# Side-chain swaps in a minibinder against a Pseudonocardia flavin reductase

The target is a flavin reductase family protein from Pseudonocardia. Its site spans helices, strands and loops, combining charged side chains with hydrophobic patches and exposed backbone.

Target sequence: MSAAGRSLHAVDAIVEDARVDVLFRQAMGRLASGVVIVTCYVDDRPWGITATACCSISVDPPLLLVSLKSSTVSASAIQRTGRFGVSLLGARALDAAKFASRPGQPKFIDDYCTPCEPEGASATPIVRHAAAHVDCAVNQAHPAADHLLFIGEVHAVLLQSADRPLVYCSQSYHGLDALGEQEQRS

Starting minibinder, 93 residues: MKISKETLDELEFKLRYLFSEIRSNPDDDVKAEKEYDKFQSYVAEVHNKYPDDKALRELKYSLEEIPFFTAKEYVEFANENEERFLELVEKMR

The predicted pose of the binder on its target:
Amino acid sequence: MSAAGRSLHAVDAIVEDARVDVLFRQAMGRLASGVVIVTCYVDDRPWGITATACCSISVDPPLLLVSLKSSTVSASAIQRTGRFGVSLLGARALDAAKFASRPGQPKFIDDYCTPCEPEGASATPIVRHAAAHVDCAVNQAHPAADHLLFIGEVHAVLLQSADRPLVYCSQSYHGLDALGEQEQRS
Amino acid sequence: MKISKETLDELEFKLRYLFSEIRSNPDDDVKAEKEYDKFQSYVAEVHNKYPDDKALRELKYSLEEIPFFTAKEYVEFANENEERFLELVEKMR
Repeated sequence: MSAAGRSLHAVDAIVEDARVDVLFRQAMGRLASGVVIVTCYVDDRPWGITATACCSISVDPPLLLVSLKSSTVSASAIQRTGRFGVSLLGARALDAAKFASRPGQPKFIDDYCTPCEPEGASATPIVRHAAAHVDCAVNQAHPAADHLLFIGEVHAVLLQSADRPLVYCSQSYHGLDALGEQEQRS
Repeated sequence: MKISKETLDELEFKLRYLFSEIRSNPDDDVKAEKEYDKFQSYVAEVHNKYPDDKALRELKYSLEEIPFFTAKEYVEFANENEERFLELVEKMR
């Protein structure tokens, strides 16, 4: 009897004819990510684009990174002003996340922001229902293919009442439950 | 400063080409994104030359997106926006 009744799938073992760019997109879709809106001012109005390419770099000095396509209005505005905000979204900000992620409309987020105070602490727009907001000055901007990697030095932080984090995974938005808590309830 | 006829003809051609490619490739996320990114970059270049044209600025502002948009989402975008974007190009003439 031969081993012919068992075979390895090419996808399971070795990628030989599959396009690496297609498989890379699929792999990245399996990475659950927190959702942010990167904020700035465009034409003196709040502007924001949804992103998942955000991470901390260091605490001292306090640095974070966001990645944006270099051809975007956001990238141009941030390079020009030297400032950007990052609103870390909770689940109640889902509508803002959806609005700021889709092409077809200019990304003016006035209706999704905390009302601006003239004497306000933040130099950048703050998304309503953000669990946190980080106000940055651009420290460095590095090109990487068709993107710019903005490293921001954090100048101000706003923390707000926690909501469940907004998570993006498998091309959709999700809430989050702690696994240990679910197991106890069973 | 007015955008030349040659530039507007090229912009309209590239816009129609983008929507044609999106609709012809409704299951190829990578192809749709590559064509979208090429068009977005071209619009940004034209906008840099003609920053005061309001219709061009609206077109540029309307192209903001997140990465890894699906081919199906690009088809929806094309269906929702093609007529309005062609009207914007006409306003630039």

The binder meets this site mainly through its second and third helices and the loop after the third. All structures and outcomes here are computed, so each verdict on binding is a prediction from a modelled interface, not a measurement. Each mutant is made from and compared with the incumbent, the best design so far. Swapped positions always belong to the binder.

## 1. V to K at position 30 and E to M at position 64

This mutant ranks far lower than the starting design. Binder E64 hydrogen-bonds to target W47 and S74 and to the backbone of V73 and S74, whereas methionine only rests against target K107. At position 30, packing against target D21 and V22 gives way to a salt bridge with D21. The lost polar network is a likely cause, although the swaps are not tested separately.

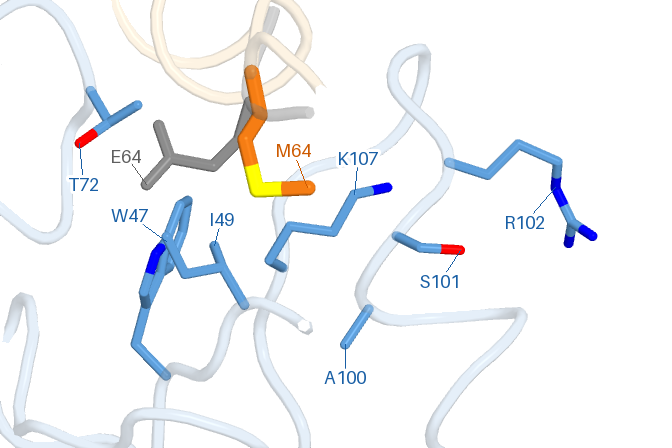
E to M at position 64 near target W47, I49 and K107, with the old side chain gray, the new one orange and target residues blue. Throughout, dashed lines are the polar contacts of just the one model drawn; a bond that most other predictions lack is treated as absent in the text.

## 2. E to N at position 33

The swap is predicted to impair binding. Glutamate, on the second helix, forms salt bridges with target R25 and K69, which the shorter, neutral asparagine scarcely reaches. Binder Q40 also loses its hydrogen bond to target S71. These losses may contribute, as may asparagine's poor fit to a helix.

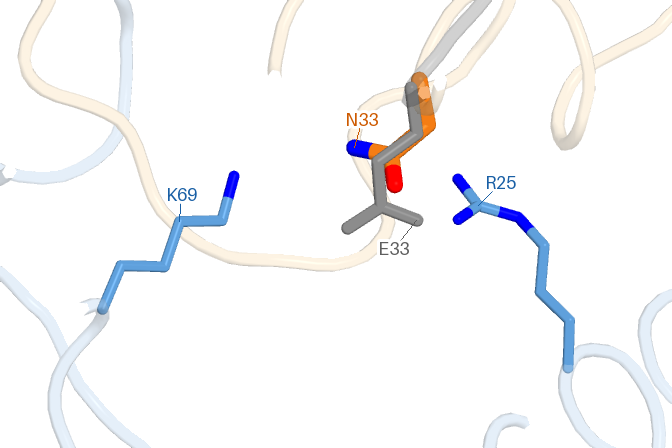
E to N at position 33, beside target R25 and K69.

## 3. E to L at position 33

Leucine here is predicted to be neutral. It gives up the same salt bridges and hydrogen bond as asparagine, so those losses alone cannot explain the previous result. Its stronger helical preference may compensate, or perhaps a new hydrogen bond from the binder's P67 backbone to target R25. The incumbent keeps glutamate.

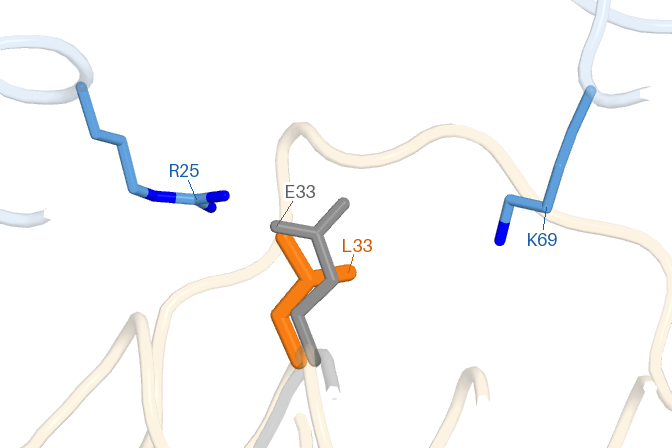
E to L at position 33, with target R25 and K69.

## 4. D to N at position 29

The mutant ranks lower. Aspartate lies against target R25, while asparagine only grazes it, and the backbone of binder F69 loses its hydrogen bond to that arginine. Since the side chains are similar in size, the negative charge plausibly helps hold R25 in place.

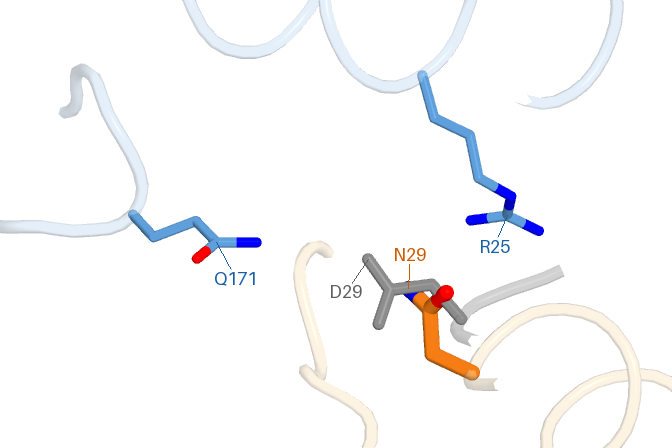
D to N at position 29, near target R25 and Q171.

## 5. Q to R at position 40

This swap is predicted to improve binding, and the mutant becomes the incumbent. Arginine preserves glutamine's hydrogen bond to target S71 and shifts its packing from S71 to T72. Its longer reach along this target loop appears to outweigh the cost of approaching the positive charge of target K69.

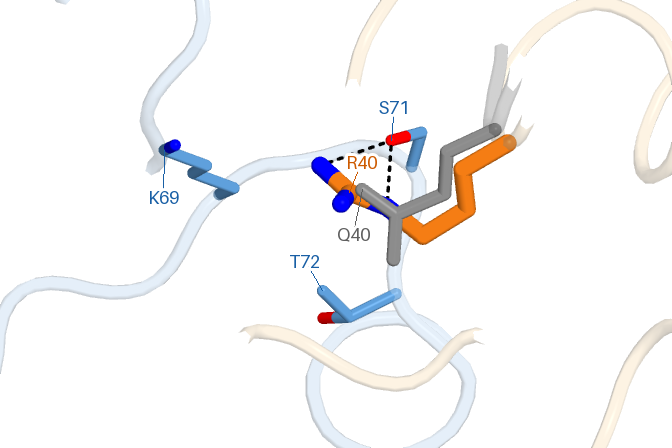
Q to R at position 40, alongside target K69, S71 and T72.

## 6. F to M at position 68 and T to Q at position 70

Together these swaps leave the ranking about level, and neither is kept. In the incumbent's model, binder F68 touches target T52 and Y168, with a backbone hydrogen bond to the latter; methionine finds no lasting contact. Position 70 exchanges target Q171 for Y168, while binder F69 loses contacts with target R25 and P103. This stretch of loop may tolerate rearrangement, or the effects may cancel.

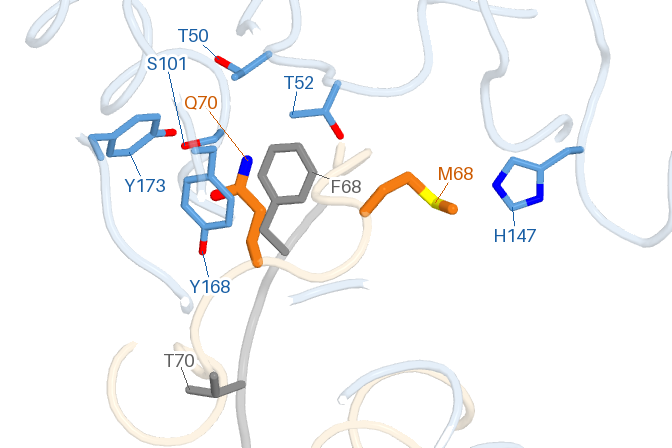
F to M at position 68 and T to Q at position 70 near target T52 and Y168, with the old binder laid onto the new pose.

## 7. K to Y at position 60

The tyrosine mutant ranks higher and takes over as incumbent. Lysine, on the third helix, simply leans on target V73. Tyrosine retains that contact and adds hydrogen bonds to the target backbone at S71, T72 and V73. A rigid ring tipped with a hydroxyl seems well suited to a loop offering both a nonpolar side chain and accessible peptide groups.

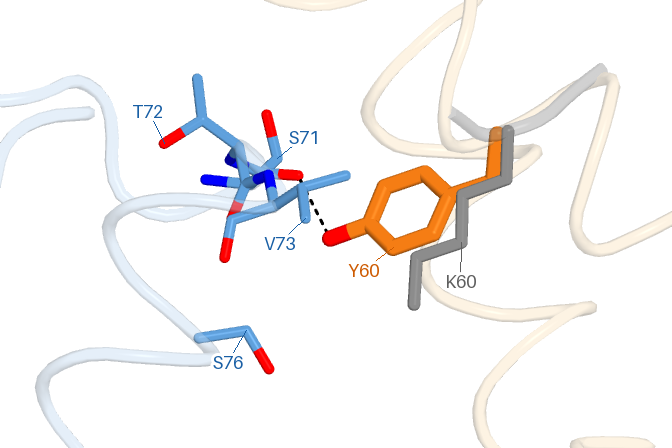
K to Y at position 60, next to target S71, T72 and V73.

## 8. Y to E at position 61 and N to D at position 81

The pair is predicted to be deleterious. Binder Y61 lies across target V42, W47, V73, P106 and F108 and hydrogen-bonds to D43. Glutamate keeps only part of that packing and replaces the hydrogen bond with a like charge beside target D43. Position 81 merely brushes the target before and after, making position 61 the likelier, though unproven, source of the penalty.

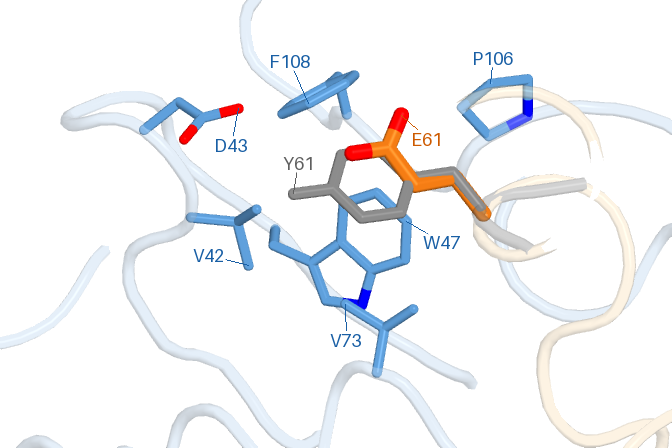
Y to E at position 61, among target D43, W47, P106 and F108.

## 9. F to L at position 69

Predicted binding hardly changes, so phenylalanine stays. Leucine preserves the backbone hydrogen bond to target R25 and the packing against P103, but leaves R102. Binder D29 also loses its packing and salt bridge with target R25. The contacts do not explain why these losses cost so little.

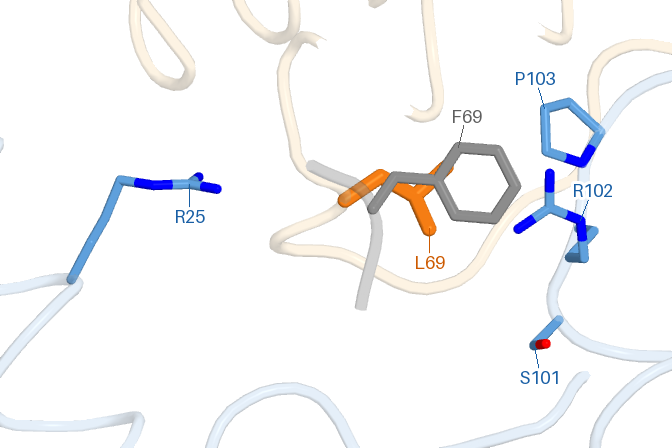
F to L at position 69, with target R25, R102 and P103.

## 10. F to N at position 68

This mutant ranks alongside the incumbent and does not replace it. Phenylalanine has no persistent target partner in the current model, while asparagine settles against target Y168. That added contact is apparently too modest to matter alone.

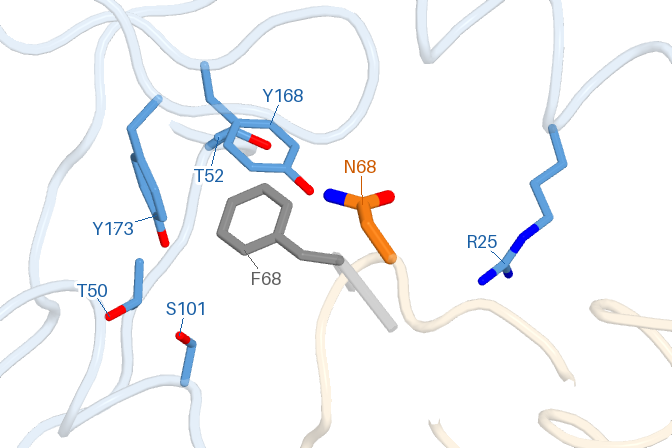
F to N at position 68, near target T52, Y168 and Y173.

## 11. I to G at position 66 and F to N at position 68

The combination is predicted to be beneficial, and both swaps are carried forward. Where isoleucine rests against target S101, glycine makes a backbone-to-backbone hydrogen bond with it, a bond also seen in the starting design. Binder P67 gains contact with target A51, and binder N68 again meets target Y168. Because the asparagine is neutral alone, the gain points to glycine, by itself or in partnership. Its flexibility may let the loop seat more closely.

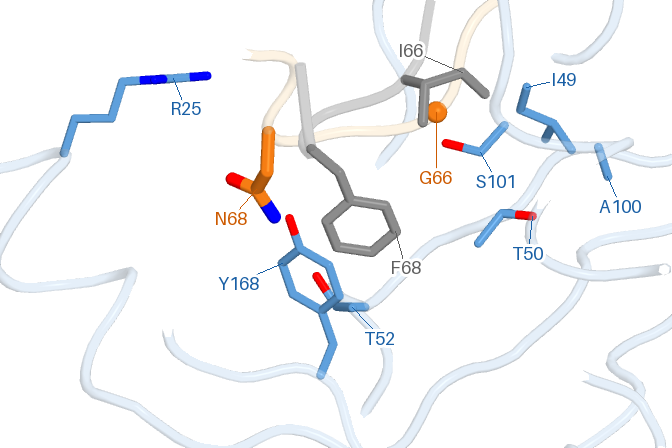
I to G at position 66 and F to N at position 68, near target T50, S101 and Y168.

## 12. S to A at position 41

Alanine is predicted to be neutral and is not adopted. Removing the hydroxyl eliminates a hydrogen bond to target S71. Elsewhere, a salt bridge forms between binder E80 and target R102 as that between binder D29 and target R25 disappears. The serine's bond may be dispensable, or offset by alanine's preference for helices.

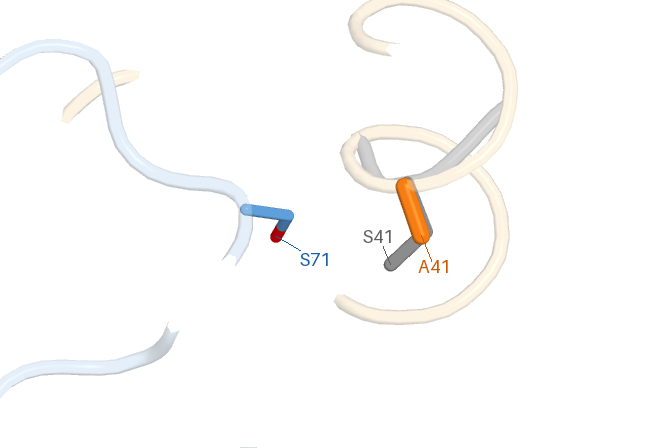
S to A at position 41, beside target S71.

## 13. F to W at position 85

The ranking stays much the same, leaving the incumbent in place. Either ring, on the fourth helix, only skims target G104. Binder E76 and E80 gain salt bridges with target R102, and binder F77 trades target G104 for R102. Such charge pairs may yield little once the cost of displacing water is paid.

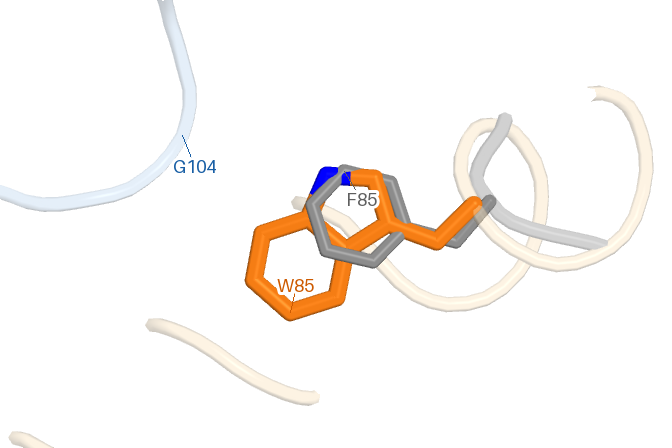
F to W at position 85, near target G104.

## 14. E to L at position 64 and F to D at position 69

These swaps are predicted to impair binding severely. Leucine cannot reproduce glutamate's hydrogen bonds and retains only contact with target V73. Aspartate forms a salt bridge with target R25 but abandons the packing against R102 and P103. The binder shifts, and its D28 and D29 disengage from target R19 and R25. A large drop again accompanies a nonpolar residue at position 64, although the aspartate may share responsibility.

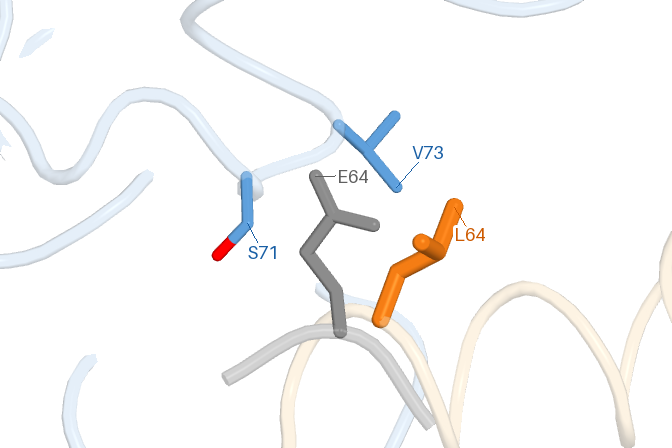
E to L at position 64 near target S71 and V73, with the old binder laid onto the new pose.

## 15. D to Y at position 28

Little change in binding is predicted, and aspartate is retained. Its salt bridge with target R19 disappears, and tyrosine makes only glancing contact with target V22. The bridge may matter little, or a new one between binder E80 and target R102 may compensate.

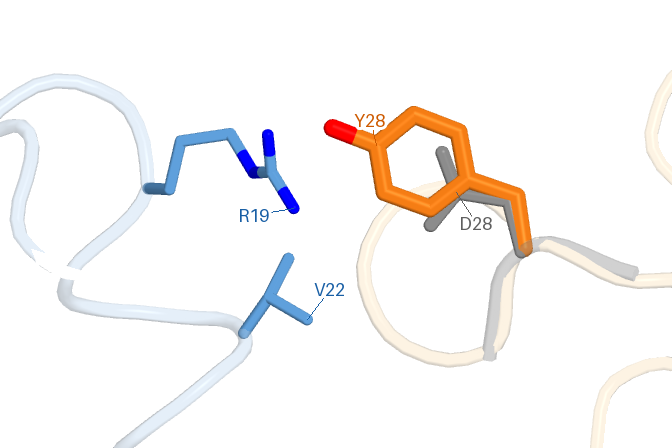
D to Y at position 28, with target R19 and V22.

## The final design and what the predictions favor

The best design is mutant 11, which ranks far higher than the start and has a confidently predicted interface. It carries Q to R at position 40, K to Y at position 60, I to G at position 66 and F to N at position 68.

Final sequence: MKISKETLDELEFKLRYLFSEIRSNPDDDVKAEKEYDKFRSYVAEVHNKYPDDKALRELYYSLEEGPNFTAKEYVEFANENEERFLELVEKMR

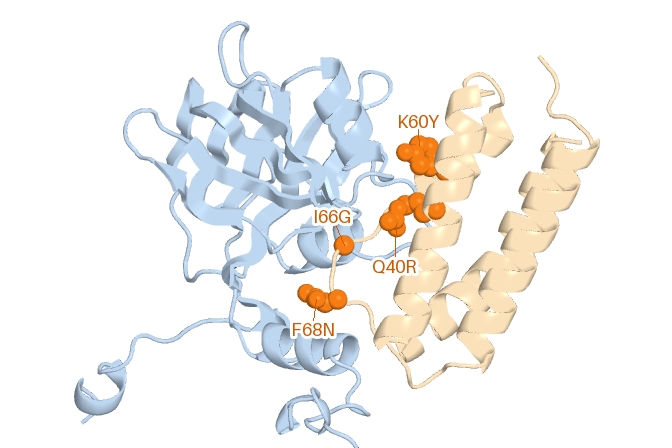
The final complex, with the target pale blue, the binder pale orange and side chains that differ from the start as orange spheres.

The predictions favor a binder that combines hydrogen bonds with packing along target S71 to S74. Arginine at position 40 and tyrosine at 60 each improve the modelled binding there. Glutamate at 64 and tyrosine at 61 appear to anchor the interface around target W47, though that evidence comes from paired swaps. Glycine at 66, tested alongside asparagine at 68, suits the approach to target S101, and aspartate at 29 suits target R25.

Binder positions 28, 41, 68 and 85 tolerate the replacements tried, and positions 33 and 69 accept leucine. The predictions disfavor asparagine at 29 or 33 and, with less certain attribution, a negative charge at 61 or a nonpolar side chain at 64.